# Designing a minibinder for a YbjN domain-containing protein

The target is a YbjN domain-containing protein from Saprospira.

Target sequence: MFKMVQKYLERIAVPYQIRENKQVFDFEVDAPEGHWACMLLLCGRSGIAFYSVLPFKVPEENRSELALYLMQINNERIFGNFELDQQTGEVRFKTYIDTEAQQLSERMLDRCLLINVSCMQKFLPRIKSKVKQYSAQAA

Starting binder: MTQKEFEERFFELYERRKAEKGLSPDDDEALSREVLKEFSPEDFETDRDRLLFLLFALELLRKYKEYRRRKQ

The predicted pose of the binder on its target:
């Protein structure tokens, strides 16, 4: 799984860094809507998770309201979901591949990455706007 | 649109805007990002081409340096 993912990232010309545990590929997206960190994780024997991380932390006082907003977004989606770390305020979007039933393919990776990055482009500005609205209402 | 078509159009727009504005090399990154805003993933038909467009944005400075080298 590791070597296939590495060859895939090289074939699509993505500059990446591999963490020392050889379970995580780090890279970034620099799009008109914003710049954010991405991670491709090898999870157990058959799992691959792809994360996009919002480039800001949500203030503690806004996390509960934002969590409800993120749940509304998740409810409208079949593939992928937002996660909020209540301890740090970090928000991530996750897509994943389960290879238990079939071998990993480049098309599966294309789909997983595309949906993830596309959703970040769509929702990053909306999440920014919501956080600003919540902060203004608290003031 | 395919990746090849996108890259050709991107650099055509870039060169036109640079000539119109009389910009120096110090402005290249900002101009590239401004030109990039004229494209969207909906301009592309396949998952691969949409992904490659988004990854072009990730590599914008490297792609520009490759383009400049070939023009010399």
């Amino acid at each position: 799984m590791f070597k296939m993912v590495q060859k895939y990232l090289e074939r699509i010309a993505v500059p990446y860094q591999i963490r020392e545990n050889k379970q995580v590929f780090d890279f970034e997206v620099d799009a008109p809507e914003g710049h954010w960190a991405c991670m491709l994780l090898l999870c157990g024997r058959s799992g691959i998770a792809f994360y996009s991380v919002l480039p800001f932390k949500v203030p503690e006082e806004n996390r509960s309201e934002l969590a409800l907003y993120l749940m509304q977004i998740n409810n409208e989606r079949i593939f992928g979901n937002f996660e909020l770390d209540q301890q740090t305020g970090e928000v991530r979007f996750k897509t994943y591949i389960d290879t238990e039933a079939q071998q990993l393919s480049e098309r599966m990776l294309d789909r997983c990455l595309l949906i993830n990055v596309s959703c970040m482009q769509k929702f990053l500005p909306r999440i920014k706007s919501k956080v600003k609205q919540y902060s203004a209402q608290a003031a | 649109m395919t990746q090849k078509e996108f890259e050709e159009r991107f650099f055509e727009l870039y060169e036109r805007r640079k000539a119109e504005k009389g910009l120096s090399p110090d402005d290249d990154e900002a101009l590239s990002r401004e030109v990039l805003k004229e494209f969207s993933p909906e301009d592309f038909e396949t998952d691969r081409d949409r992904l490659l467009f988004l990854l072009f944005a990730l590599e914008l400075l490297r792609k520009y340096k490759e383009y400049r080298r070939r023009k010399q």

All structures and binding outcomes here are computed predictions, with no affinity measurements behind them.

## Helix 3 and the loop before it

What happens if the binder's Leu55 goes to Gln and Glu59 to Ile, both in helix 3? Affinity is expected to fall sharply. Leu55 lightly touches target Ile12 and Val14, while Glu59 has no stable partner. The variant cannot be placed reliably on the target, and either mutation could be responsible.

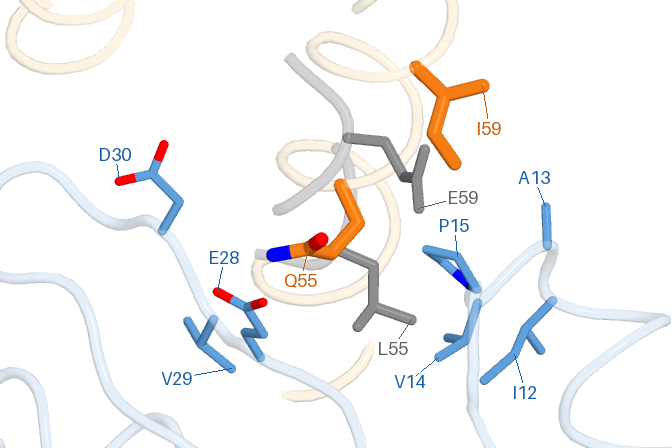
Leu55 to Gln and Glu59 to Ile, overlaid on the earlier pose near target Ile12, Val14 and Pro15, with old side chains gray, new ones orange and target residues blue. Only one of the repeated predictions is pictured each time, with dashes for its possible hydrogen bonds; the discussion ignores those that don't recur across predictions.

What about Pro41 to Ile, in the binder's loop? This is expected to enhance affinity and becomes the running best. Proline makes no lasting contact, whereas isoleucine grazes target Leu114. The pose shifts and binder Arg33 settles against target Pro32, so repositioning may matter more than the small new contact.

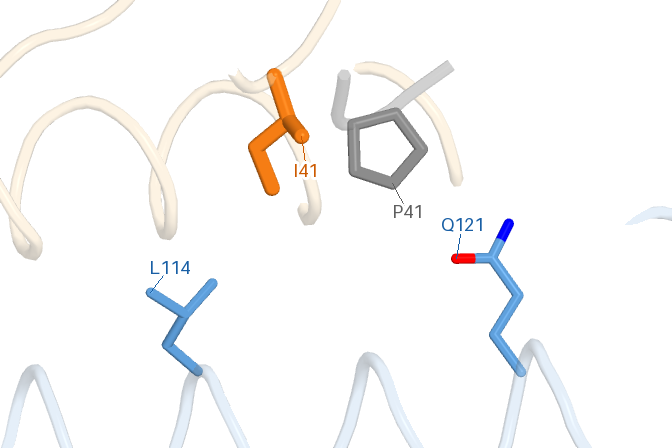
Pro41 to Ile, with target Leu114 and Gln121.

How does helix 3 take Arg48 to Gln with Leu51 to Phe? A large reduction in affinity is expected. Arg48 forms salt bridges with target Glu106 and Asp110, and Leu51 rests against target Leu113 and Leu114. The variant has no dependable pose; lost charge, added bulk or both may explain it.

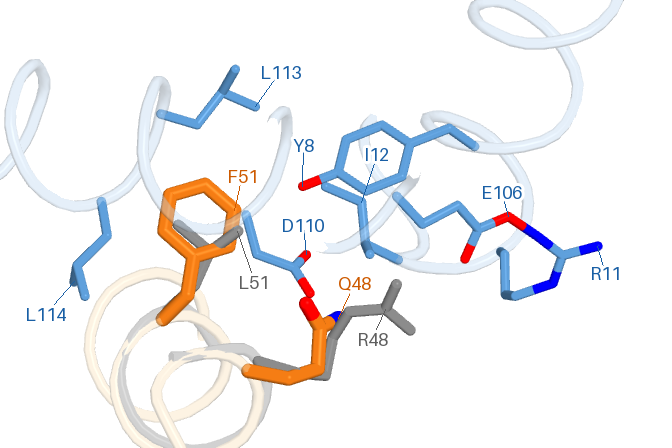
Arg48 to Gln and Leu51 to Phe, overlaid on the earlier pose near target Glu106, Asp110, Leu113 and Leu114.

## Charged and hydrophobic sites on helices 2 and 3

What does Arg33 to Asp do in helix 2? It is expected to reduce affinity. Arginine lies against target Pro32, which the shorter aspartate hardly reaches. A negative charge may also be unwelcome near target Asp30, Arg33's salt-bridge partner in the starting design.

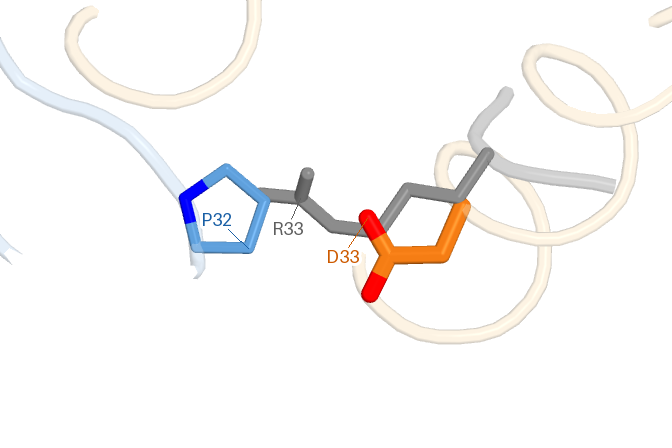
Arg33 to Asp, with target Pro32.

And Arg48 to His alone? Expected affinity drops. The pose shifts, and histidine hydrogen-bonds to target Asp110 but loses both salt bridges and the contact with target Ile12. Shorter and mostly neutral, it seems unable to replace arginine's reach and charge.

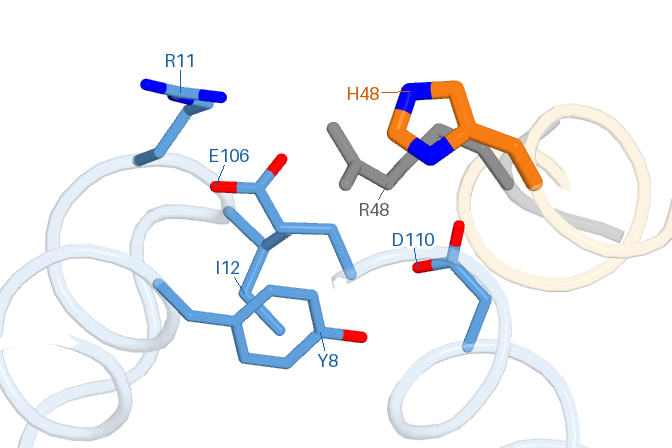
Arg48 to His, with target Ile12, Glu106 and Asp110.

Suppose the binder takes Arg33 to Leu and Ile41 to Phe? The pair is expected to reduce affinity. Phe41 makes fuller contact than isoleucine, meeting target Leu114 and Ser118, but Leu33 loses touch with target Pro32. The loss in helix 2 may outweigh the extra packing.

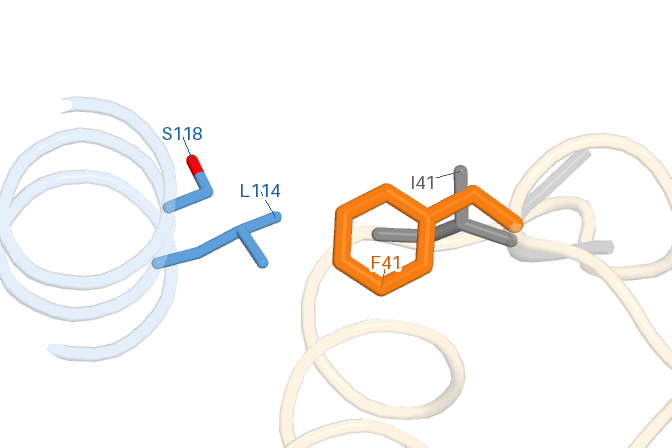
Ile41 to Phe, with target Leu114 and Ser118.

What follows from Leu55 to Glu in helix 3? Expected affinity falls steeply, and no reliable pose emerges. Leucine only brushes target Ile12 and Val14, but a charge beside these hydrophobic residues probably costs too much lost hydration. The first trial's polar Gln55 fits that reading.

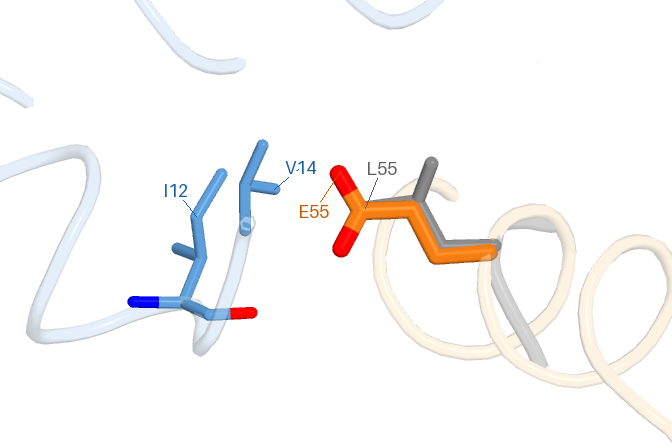
Leu55 to Glu, overlaid on the earlier pose beside target Ile12 and Val14.

## Around the target's strand and Pro32 loop

How do Ala57 to Gly and Leu58 to Met fare in helix 3? Together they are expected to enhance affinity, and both join the running best. Position 57 has no stable target contact either way. Leu58 meets target Val29, Ala31 and Gln121, whereas flexible Met58 lies along target Asp30, Ala31 and Pro32. Binder Leu36 and Lys37 also gain contact with Pro32, and Arg33 hydrogen-bonds to the target's Ala31 backbone. A closer fit around this loop may explain the gain.

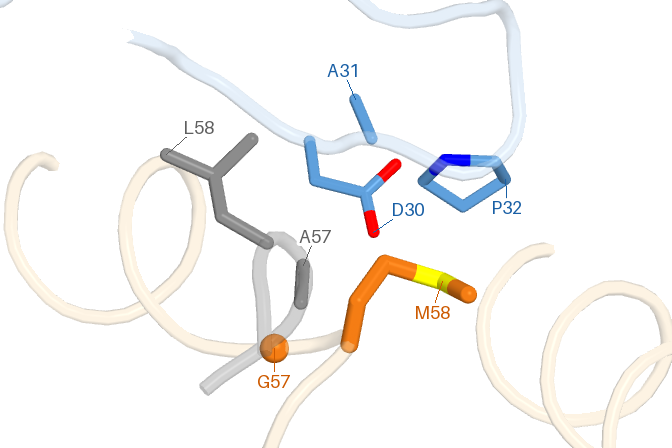
Leu58 to Met and Ala57 to Gly, with the old binder overlaid on the new pose by target Asp30, Ala31 and Pro32.

What comes of Asp47 to Glu with Met58 to Arg, in the same helix? Lower affinity is expected. Glu47 keeps the salt bridge to target Arg111, and Arg58 adds one to target Glu28. However, position 58 leaves target Ala31 and Pro32, as does binder Arg33. A new salt bridge evidently need not repay lost contacts.

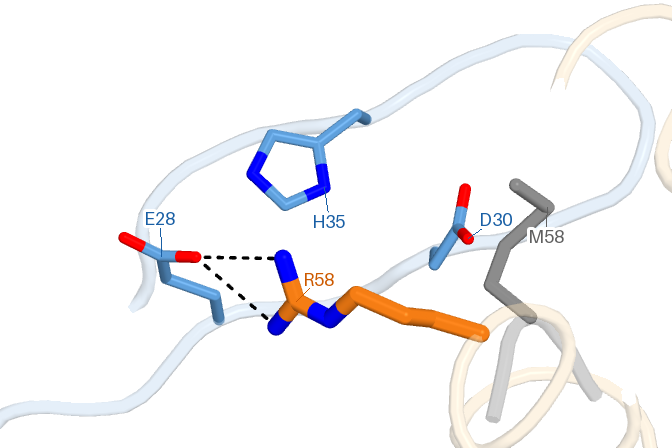
Met58 to Arg, with the old binder overlaid on the new pose by target Glu28, Asp30 and His35.

What if Leu36 goes to Gln in helix 2 and Lys63 to Tyr in helix 3? This is expected to reduce affinity. Gln36 meets target Pro32 just as leucine does, and neither residue at 63 engages the target. Binder Arg33 stops packing against Pro32, though which mutation causes this is unclear.

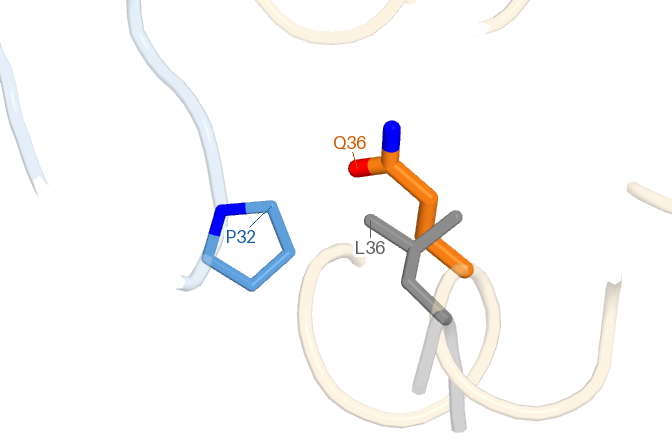
Leu36 to Gln, with target Pro32.

How about Lys37 to Arg in helix 2? Expected affinity is essentially unchanged, so the running best keeps lysine. Both long, positive side chains lie against target Pro32, and arginine's added hydrogen bond to its backbone brings no evident benefit.

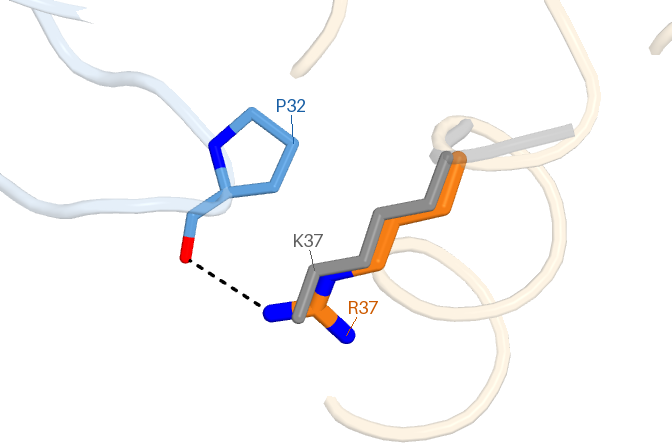
Lys37 to Arg, with target Pro32.

And the binder's Lys37 to His with Leu51 to Met? The combination is expected to reduce affinity. His37 only skims target Pro32 and Glu33, while Met51 keeps target Leu113 and Leu114 and adds Ile12 and Asp110. Either the looser loop contact or a poorer fit by methionine could be the cause.

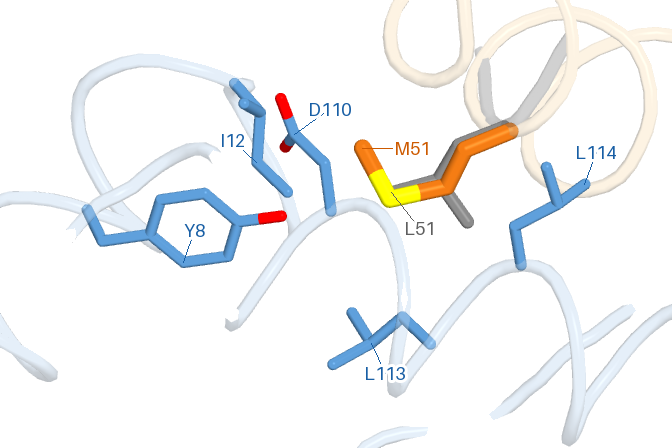
Leu51 to Met, with target Ile12, Asp110, Leu113 and Leu114.

Where do Arg33 to Lys, Leu36 to Gln and Arg50 to Lys leave the binder? The trio is expected to enhance affinity and becomes the running best. Lys33 and Gln36 stay against target Pro32, and Lys50 against target Leu114, although position 33 gives up backbone hydrogen bonds and a salt bridge to target Asp30. Binder Leu52 and Leu55 gain contacts with target Ile12 and Val29, respectively, while other helix 3 contacts disappear. These exchanges do not clearly explain the improvement.

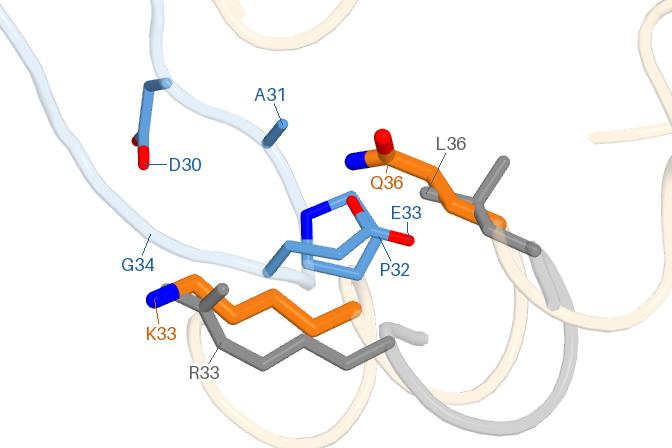
Arg33 to Lys and Leu36 to Gln, with target Asp30, Ala31 and Pro32.

## The periphery and the helical faces

What is the effect of Glu8 to Asp in helix 1 with Glu42 to Asp in the loop? Affinity is expected to decline. Neither position holds a target contact before or after, so the interface offers no explanation. Aspartate's weaker helix preference at position 8 is one possibility.

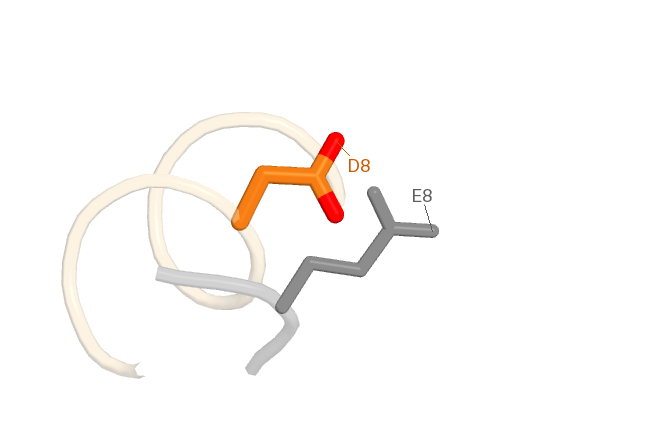
Glu8 to Asp, with no target residue close enough to draw.

What about the binder's Lys18 to Ile, Glu42 to Asp and Glu59 to Thr? These are expected to reduce affinity greatly. Positions 18 and 42 make no stable target contact, and Thr59 loses glutamate's contact with target Pro15. The pose shifts, and binder Lys33, Gln36 and Lys37 all leave target Pro32. That detachment plausibly explains the drop, but cannot be pinned on one mutation.

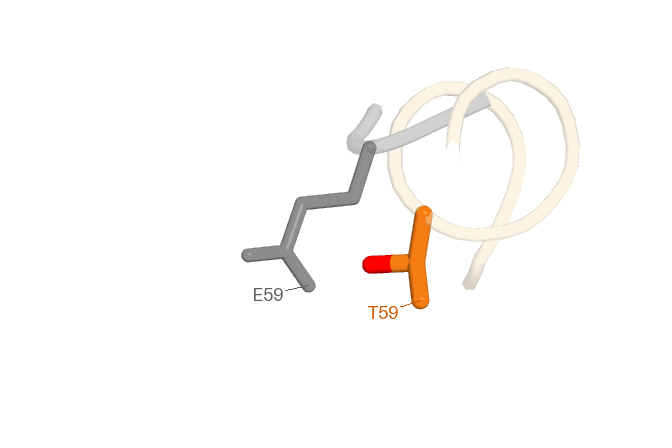
Glu59 to Thr, with the old binder overlaid on the new pose and no target residue within drawing range.

How does helix 3 respond to Asp47 to Tyr with Leu51 to Ala? Much lower affinity is expected, with no trustworthy pose. Tyrosine cannot reproduce the salt bridge to target Arg111, and alanine is probably too small to cover target Leu113 and Leu114 as leucine does.

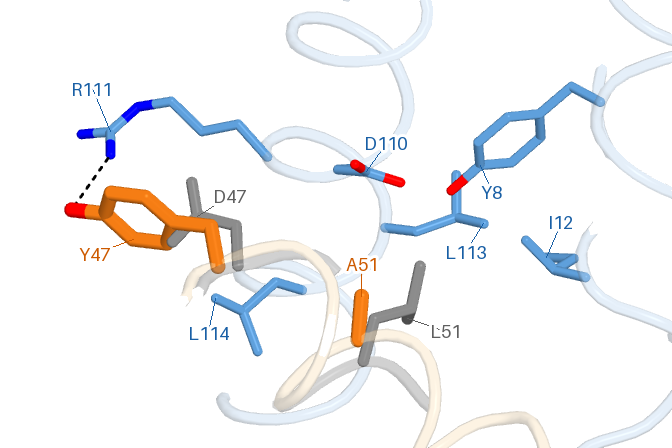
Asp47 to Tyr and Leu51 to Ala, overlaid on the earlier pose near target Arg111, Leu113 and Leu114.

What do Lys37 to Arg and Glu59 to Thr do together in the binder? They are expected to enhance affinity, and both enter the running best. Arg37 keeps the contact with target Pro32, while Thr59 trades target Pro15 for a light touch on Ala13. Binder Lys33 gains a salt bridge to target Asp30, and Leu55 moves from target Val29 to Val14. Both mutations appeared earlier without a gain, so their value seems to depend on the surrounding sequence.

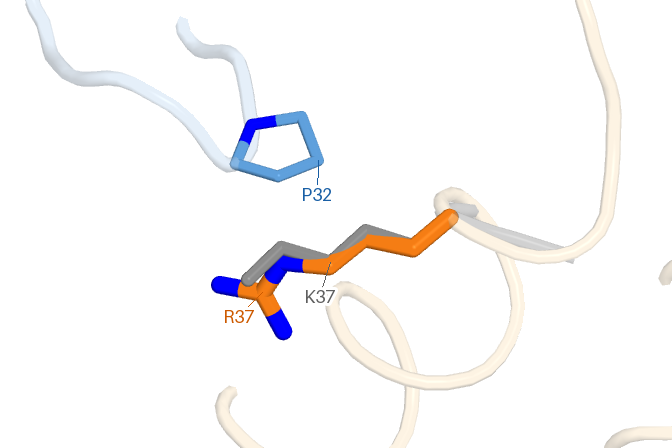
Lys37 to Arg, with target Pro32.

## The whole interface

This design is the overall best, with far higher predicted affinity than the start and a confidently modelled interface.

Final binder: MTQKEFEERFFELYERRKAEKGLSPDDDEALSKEVQREFSIEDFETDRDKLLFLLFGMTLLRKYKEYRRRKQ

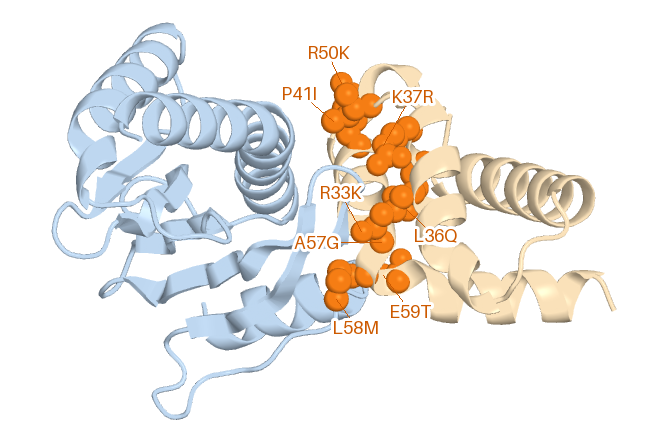
The final complex, with the target pale blue, the binder pale orange and side chains that differ from the start as orange spheres.

On binder helix 3, the predictions favor complementary charges beside a hydrophobic strip. Arg48 pairs with target Glu106 and Asp110, and an acid at 47 with target Arg111. Leu51 covers target Leu113 and Leu114, while Leu52, Leu54 and Leu55 meet target Ile12, Val117 and Val14, respectively. Met58 follows the target strand from Glu28 to Asp30, and isoleucine is preferred to proline at loop position 41.

On helix 2, they favor long side chains at 33, 36 and 37 against target Pro32, with a positive charge at 33 for target Asp30. Binder Glu29 remains near that same aspartate, a possible repulsion that is untested.

The predictions argue against an acid at 33 or 55, a shorter, neutral residue at 48, and mutations that draw helix 2 off target Pro32. Replacing Leu51 also looks risky, though it is only ever changed alongside another residue.